# An antibody Fv against a UPF0033 domain-containing protein

The starting design was an antibody Fv that met its target, a UPF0033 domain-containing protein, through all three heavy-chain CDR loops and CDR-L3. All structures and binding effects here were computed and would need confirming by experiment.

Target sequence: MRGLFAFRTILCQDKAMTHIIDARGHRCPVPTLKLRRYLAEQPAGTTVVLLADDPMAQIDVPHFCNQNSYLLLSTETAAEGWRFEICRAD

Starting design: VH: EVQLVQSGAEVKKPGSSVKVSCKASGGSFSSSAISWVRQAPGQGLEWMGVIIAGYGVIDYAQKFQGRVTITADESTSTAYMELSSLRSEDTAVYYCARDNPSSRKNYVPYWGQGTLVTVSS VL: NFMLTQPHSVSESPGKTVTISCTRSSGKIDPDTVQWYQQRPGSAPTTVIYRANKRPSGVPDRFSGSIDSSSNSASLTISGLKTEDEADYYCQSQESYSIIKVFGGGTKLTVL

Predicted starting complex, target first:
Amino acid sequence: MRGLFAFRTILCQDKAMTHIIDARGHRCPVPTLKLRRYLAEQPAGTTVVLLADDPMAQIDVPHFCNQNSYLLLSTETAAEGWRFEICRAD
Amino acid sequence: EVQLVQSGAEVKKPGSSVKVSCKASGGSFSSSAISWVRQAPGQGLEWMGVIIAGYGVIDYAQKFQGRVTITADESTSTAYMELSSLRSEDTAVYYCARDNPSSRKNYVPYWGQGTLVTVSS
Amino acid sequence: NFMLTQPHSVSESPGKTVTISCTRSSGKIDPDTVQWYQQRPGSAPTTVIYRANKRPSGVPDRFSGSIDSSSNSASLTISGLKTEDEADYYCQSQESYSIIKVFGGGTKLTVL
């Protein structure tokens, strides 16, 4: 699995200009709809940071990524919300 | 009760740097988006960048990438904007503006009073 | 990115109504991101409309905002125009999935 993990890490490597989607103040499914709309316009390997504060985002975002070939690279607790780092695998 | 108080006016020489502070009171500083916006004499508003300190988010307008550094100190509820390699065209009033899309009560952006930075030989 | 286009200036007499437009160049305007700022000479901007049509506390109800989807534009309307309304007015918006703010070029309102 070492080669597969390294391949996926390389595939998701992005430039210093990581795009940020601020979906705070919105309830699910709005955060994942914004995520899909943005990533649909981007090449595979693009990474994005998603900010959300609906408690359901902690369940909804990982589930949505799993269903859509998006890689959830990290989830971090933030001030009154969460920061997700996501990559379009395909 | 929500206030943004900025540091005082500055006169700078070309090639130097300036660091403007923006102290927030009221509300949650860590979840607030603090934007920096400048206005040259007789000109419109120009967005420079943003920090959301409690989310580890910093972003800059492409025009200022490499010359601007935006930071925050959550313990003092203060944001900072530093602009380097100053030129005469950087003469402007520099504003901080605060919003918090998570706040049901205060989506209204609030503006600091502005800081005049004059760049002259 | 997109641009927001405002008329450079508008003028109208006291007691009348003025409308200032703000047209987005590409992509659909998102009302949730639309703000209007008033700036008097020598002063910081203040918010007169947020989220397209909402007034902050202390802003008179003669200030109103609207969206026209067909023209992809926002409008600020000031009825019962007063001499103290003479100022520069800026619209501001964002992509609905971005933290990057875009300002219109501003409109100078003259009250004659």
């Amino acid at each position: 699995m070492r080669g597969l993990f390294a391949f996926r890490t390389i595939l998701c490597q992005d430039k210093a200009m990581t795009h940020i989607i601020d979906a705070r103040g919105h309830r699910c499914p709005v955060p994942t709809l914004k995520l899909r709309r943005y990533l649909a316009e981007q090449p595979a390997g693009t990474t994005v940071v998603l900010l959300a504060d609906d408690p359901m985002a902690q369940i909804d975002v990982p589930h949505f990524c799993n269903q859509n070939s998006y890689l959830l690279l990290s989830t971090e607790t933030a001030a009154e919300g969460w920061r997700f780092e996501i990559c379009r695998a395909d | 009760e929500v206030q943004l108080v900025q540091s005082g006016a500055e006169v700078k020489k070309p090639g130097s740097s300036v660091k403007v502070s923006c102290k927030a009171s009221g509300g949650s500083f860590s979840s607030s988006a603090i934007s920096w916006v400048r206005q040259a004499p007789g000109q419109g508003l120009e967005w420079m960048g943003v920090i959301i300190a409690g989310y580890g988010v910093i972003d800059y307008a492409q025009k200022f990438q490499g010359r601007v550094t935006i930071t925050a100190d959550e313990s003092t509820s203060t944001a900072y904007m530093e602009l380097s390699s100053l030129r005469s065209e950087d003469t402007a009033v520099y504003y901080c503006a605060r919003d918090n899309p998570s706040s049901r009560k205060n989506y209204v952006p609030y503006w600091g009073q502005g800081t005049l930075v004059t760049v002259s030989s | 990115n997109f641009m927001l286009t405002q008329p450079h200036s508008v003028s109208e007499s006291p007691g009348k109504t003025v409308t200032i437009s703000c047209t987005r160049s590409s992509g659909k305007i998102d009302p949730d991101t639309v703000q209007w700022y008033q700036q008097r000479p020598g002063s910081a901007p203040t918010t007169v409309i947020y989220r397209a049509n909402k007034r902050p506390s202390g802003v008179p109800d003669r200030f109103s905002g609207s969206i026209d989807s067909s023209s992809n534009s926002a409008s600020l309307t000031i009825s019962g125009l007063k001499t103290e309304d003479e100022a520069d007015y800026y619209c501001q918006s964002q992509e609905s999935y971005s933290i990057i703010k875009v300002f219109g070029g501003g409109t100078k309102l003259t009250v004659l």

Numbering runs sequentially along each chain. Binder residues carry H: (heavy) or L: (light); unprefixed residues belong to the target.

In CDR-H2, H:Y55 lay against R24, L51 and the turn from A78 to W82, while H:G54 paired backbones with A79 and H:V57 covered I20 and L51. H:S31, H:I52 and H:P101 met R24, and H:S102 hydrogen-bonded to D53. CDR-L3 spanned H19 to D22 and the helix bearing K34 and Y38.

## CDR-H3 and CDR-L3

H:R104Y replaced an arginine with no lasting target contact. With this mutation, engagement was predicted to be enhanced, and the variant became the running best. The tyrosine only grazed G25, while L:Y97 shifted from I21 and Y38 toward D22 and K34. Removing a positive charge near R24 may have helped, but the contacts gave no clear explanation.

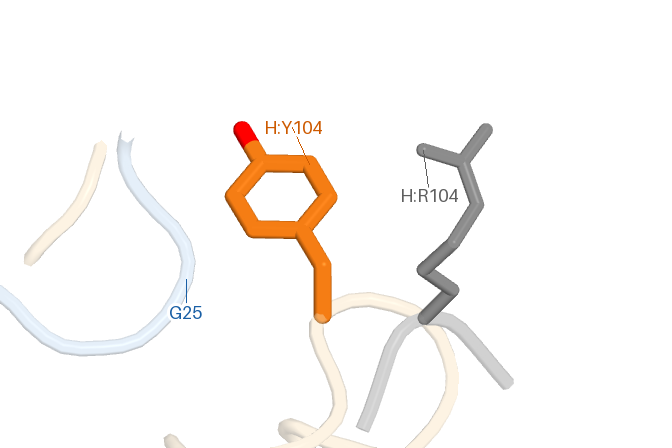
H:R104Y beside target G25, with the old side chain gray, the new one orange and target residues blue. Throughout, dashed lines are the polar contacts of just the one model drawn; the text follows the consensus of the predictions, so the two can differ.

L:Y97E changed a tyrosine that now touched H26, V30 and K34 and paired backbones with D22. The mutation improved predicted affinity and was kept. Glutamate formed a salt bridge with R37, rested against I21 and K34, and hydrogen-bonded through its backbone to H19. Its negative charge probably suited this basic helix face.

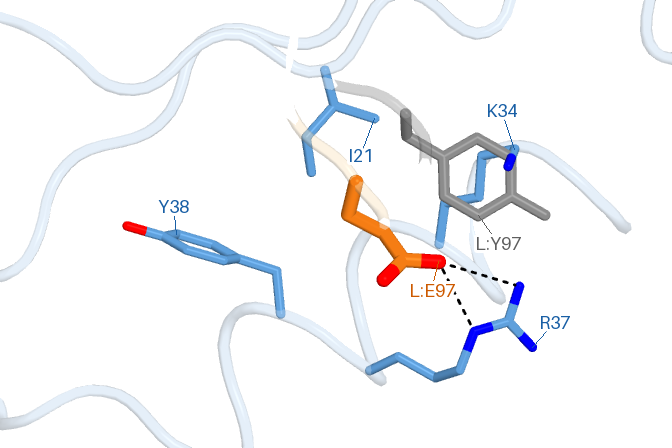
L:Y97E with target I21, K34, R37 and Y38, the old binder overlaid on the new pose.

H:K105Y replaced a lysine that had no steady partner on the target. This variant was predicted to bind less tightly than the running best and was dropped. Tyrosine found no partner either, while H:S103 lost hydrogen bonds to R24 and H26 and H:P101 left D22. The ring may have disturbed how CDR-H3 sat.

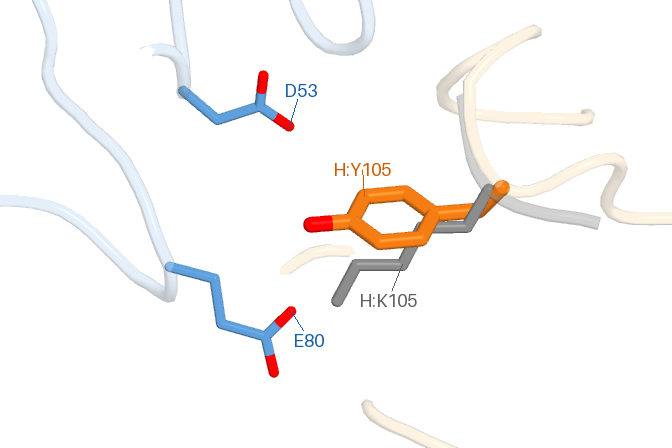
H:K105Y with target D53 and E80.

## CDR-H2 and the light-chain periphery

H:I52Y put an aromatic ring in place of an isoleucine lying against R24. Engagement was expected to be greatly impaired, so isoleucine stayed. Tyrosine touched D22, R24 and L51 and hydrogen-bonded to D22, but H:Y55 lost its packing against A79 and its bond to G81. The added bulk seemingly won contacts at a well-seated neighbour's expense.

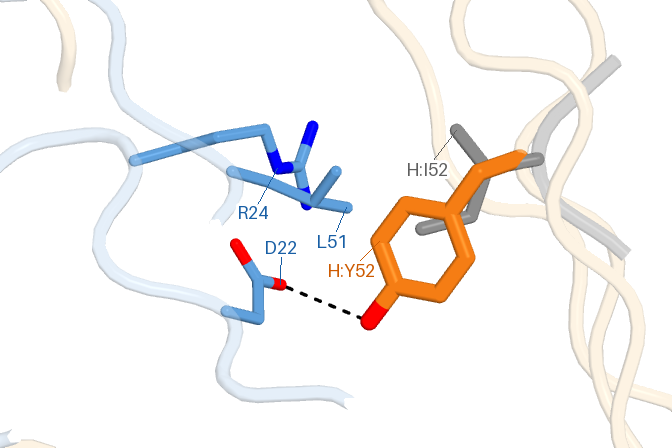
H:I52Y with target D22, R24 and L51.

L:D30Q neutralized a CDR-L1 aspartate that made no stable target contact. It weakened computed affinity and was set aside. Glutamine also stayed clear of the target, yet H:S103 lost its bond to H26, and H:Y104 traded E80 for D53 and G25. No direct contact explained the loss.

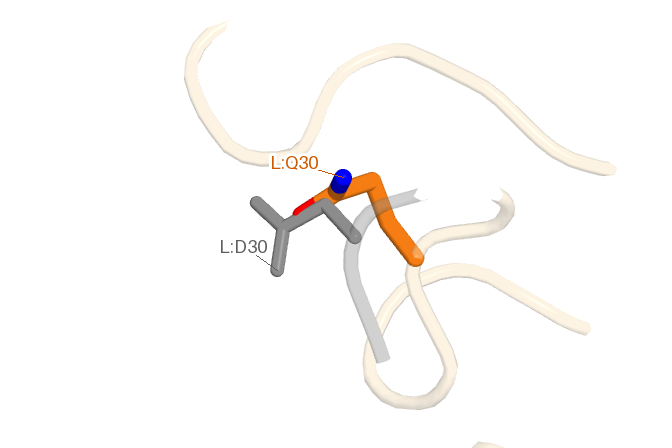
L:D30Q, with no target residue near enough to draw.

L:A52G removed a methyl group from CDR-L2, also outside the contact surface. The variant was modelled to bind about as tightly as the running best, which stood. Glycine made no contact and nothing else shifted, suggesting that the methyl mattered little.

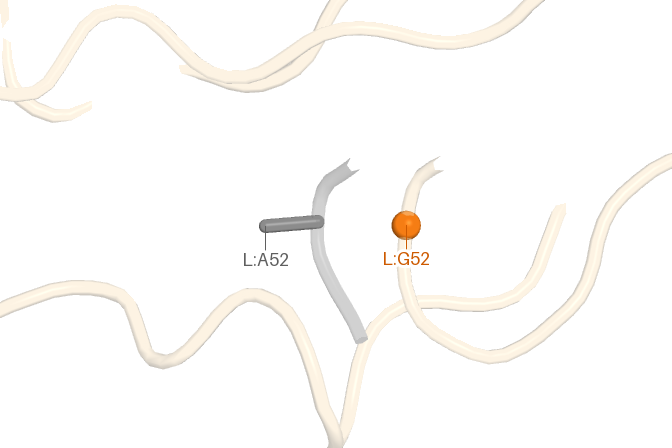
L:A52G, with no target residue close enough to show.

## The edge around target I20

H:D59L+L:S98I changed an aspartate resting on I20 and a serine that brushed H19 and I20. Predicted engagement was enhanced, and both mutations joined the running best. H:L59 only skimmed T18 to I20, whereas L:I98 nestled against H19, I20 and Y38, and L:I99 and L:I100 gained contacts with D22 and H19, respectively. Better coverage of this partly hydrophobic patch was a plausible cause, though this variant alone could not apportion credit.

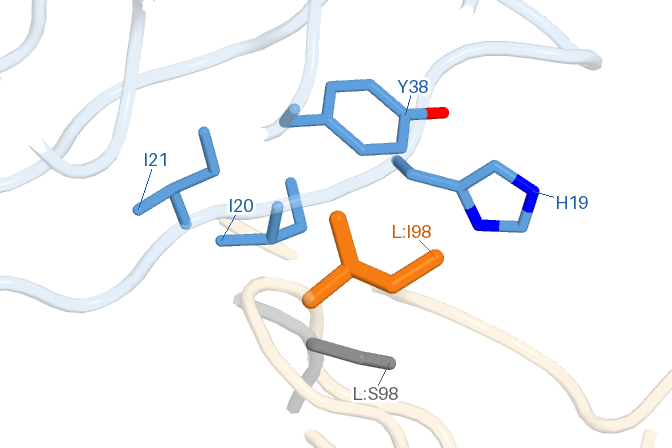
L:S98I with target H19, I20, I21 and Y38.

## The heavy chain around target R24 and A79

H:G54S+H:Y104A altered the glycine bonded to the A79 backbone and the tyrosine that by now lay on R24 and hydrogen-bonded to E80. The pair weakened predicted affinity and was discarded. H:S54 merely brushed A78 and A79, H:A104 grazed G25, and both H:S31 and H:Y55 lost bonds to A79. Crowding at the turn, loss of the ring, or both could have been responsible.

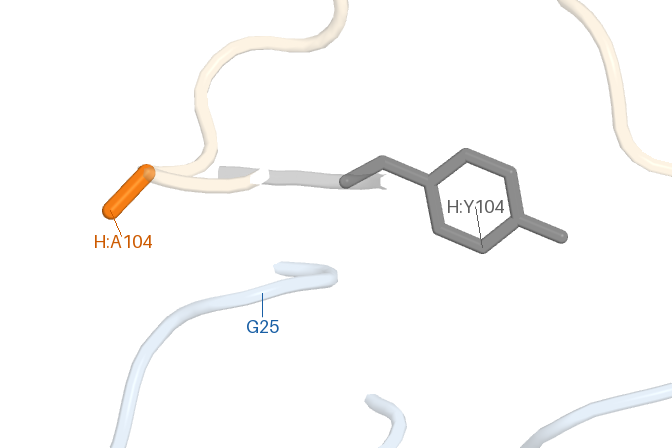
H:Y104A with target G25, the old binder overlaid on the new pose.

H:P101A+H:S103T replaced a proline touching D22 and a serine that lay along G25 and H26, bonding to H26 and the R24 backbone. This variant was expected to bind about as tightly as the running best and was not adopted. Alanine scarcely reached D22, but threonine kept the H26 bond. Retaining a hydroxyl, along with small gains elsewhere, may have offset the losses.

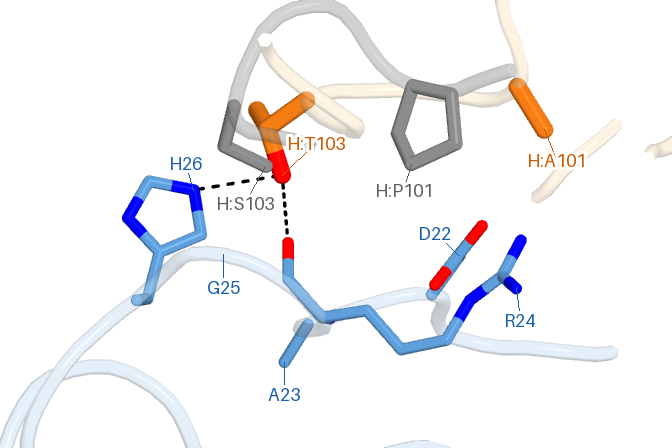
H:P101A+H:S103T with target D22, A23, R24, G25 and H26.

## CDR-L3 against the target helix

L:E97G removed the glutamate that now formed salt bridges with both K34 and R37 and touched Y38. Engagement was predicted to be severely impaired, and glutamate was retained. Glycine made only a backbone hydrogen bond with D22, while L:I98 lost I20 and L:I100 lost H19. The glutamate had probably both held the helix and steadied its own loop.

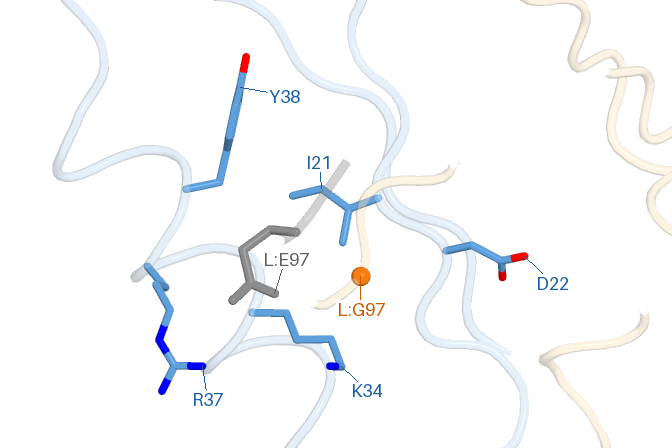
L:E97G with target I21, D22, K34, R37 and Y38.

L:E97W exchanged the same salt-bridging glutamate for a large aromatic residue. It sharply weakened computed affinity and was rejected. Tryptophan still leaned on K34 and R37 but could not pair with their charges, and H:Y104 and H:K105 lost their links to E80. Alongside the tyrosine and glycine results, this suggested that charge mattered more here than bulk.

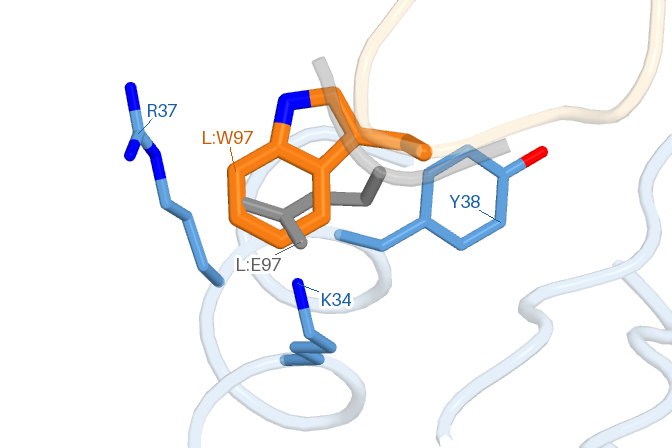
L:E97W with target K34, R37 and Y38.

## Along the target strand and its adjoining loops

H:I52L swapped an isoleucine, now only lightly touching D22, R24 and L51, for its isomer. The variant was predicted to bind far less tightly than the running best and was dropped. Leucine made the same faint contacts, but H:S31 and H:Y55 lost their hold on A79. Since tyrosine here also unsettled H:Y55, isoleucine's β-branched shape may have supported CDR-H2.

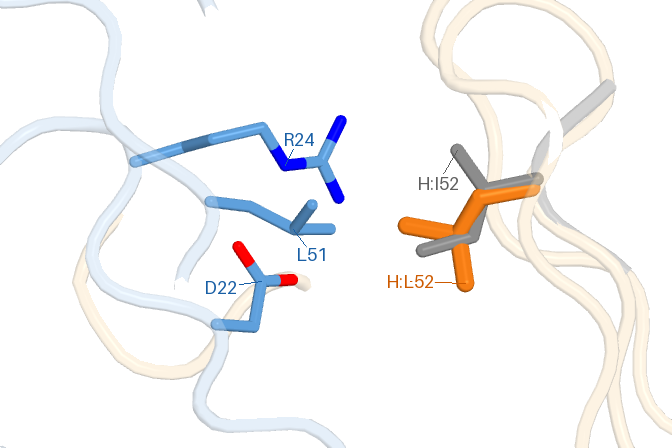
H:I52L with target D22, R24 and L51.

H:Y104R+L:I98F changed the tyrosine contacting R24 and E80 and the isoleucine contacting H19, I20 and Y38. Modelled engagement was greatly impaired, so neither mutation was kept. Arginine settled against G25, phenylalanine held H19 and Y38 but not I20, and L:E97 lost its K34 salt bridge. Arginine had already fared worse than tyrosine here, so the loss could not be pinned on phenylalanine.

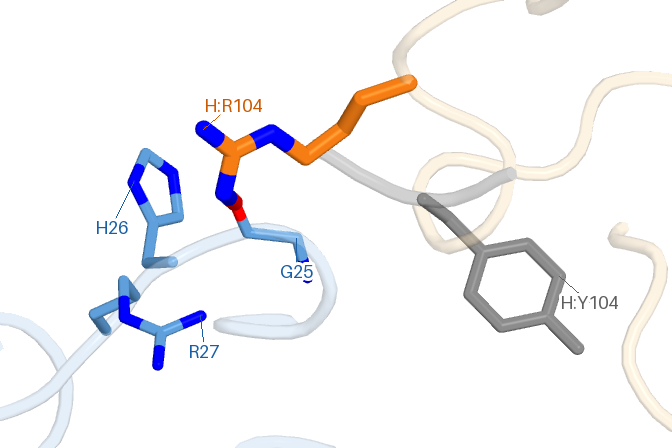
H:Y104R with target G25, H26 and R27, the old binder overlaid on the new pose.

L:I98N put a polar amide where isoleucine met H19, I20 and Y38. It left predicted affinity about as it was, and the running best stood. Asparagine stayed against H19 and hydrogen-bonded to the I20 backbone, perhaps compensating for lost hydrophobic contact.

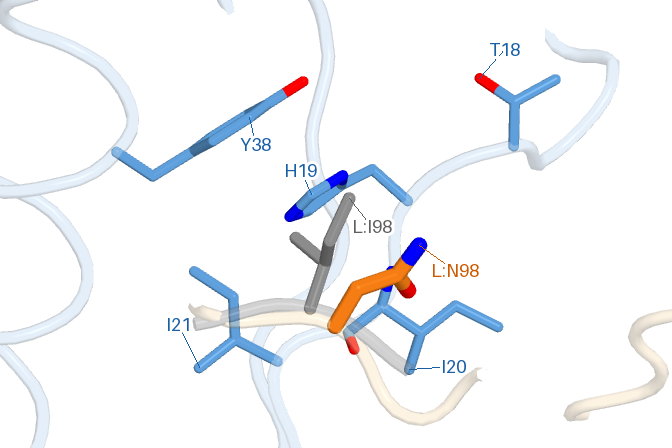
L:I98N with target T18, H19, I20, I21 and Y38.

L:I98S restored serine at that same patch while keeping H:L59. The variant was expected to bind less tightly than the running best and was not carried forward. Serine hardly reached H19 and I20, and CDR-H3 lost its links to E80. This isolated a contribution from L:I98 and suggested that serine, unlike isoleucine or asparagine, was too short.

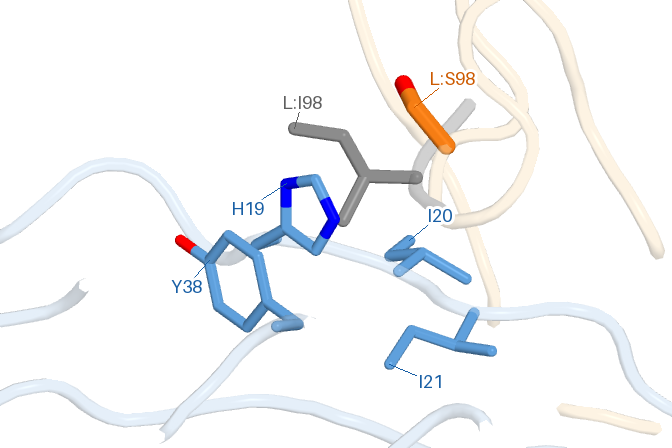
L:I98S with target H19, I20, I21 and Y38.

## The whole interface

The best design overall carried H:D59L+H:R104Y+L:Y97E+L:S98I. It was predicted to bind far better than the start, with a confidently modelled interface.

Final design: VH: EVQLVQSGAEVKKPGSSVKVSCKASGGSFSSSAISWVRQAPGQGLEWMGVIIAGYGVILYAQKFQGRVTITADESTSTAYMELSSLRSEDTAVYYCARDNPSSYKNYVPYWGQGTLVTVSS VL: NFMLTQPHSVSESPGKTVTISCTRSSGKIDPDTVQWYQQRPGSAPTTVIYRANKRPSGVPDRFSGSIDSSSNSASLTISGLKTEDEADYYCQSQESEIIIKVFGGGTKLTVL

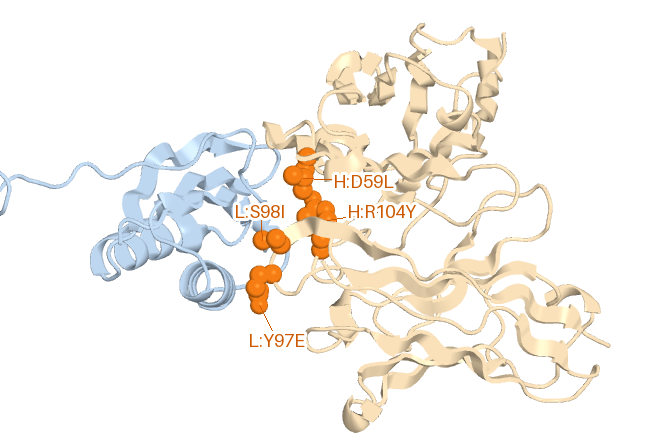
The final complex, with the target pale blue, the binder pale orange and side chains differing from the start as orange spheres.

On the light chain, the predictions favored glutamate at L:97, facing K34 and R37, and a medium-sized side chain at L:98, isoleucine or asparagine, reaching H19 and I20. On the heavy chain, they favored keeping H:Y55 and H:G54 seated at the A79 turn, with isoleucine at H:52, and tyrosine over arginine at H:104. A small hydroxyl side chain at H:103 met H26, and H:K105 paired with E80. The separate value of H:L59 remained untested.

The predictions argued against glycine or aromatic residues at L:97, serine at L:98, and leucine or tyrosine at H:52. They also favored caution with apparently idle residues, since mutating H:K105 or L:D30 cost contacts elsewhere.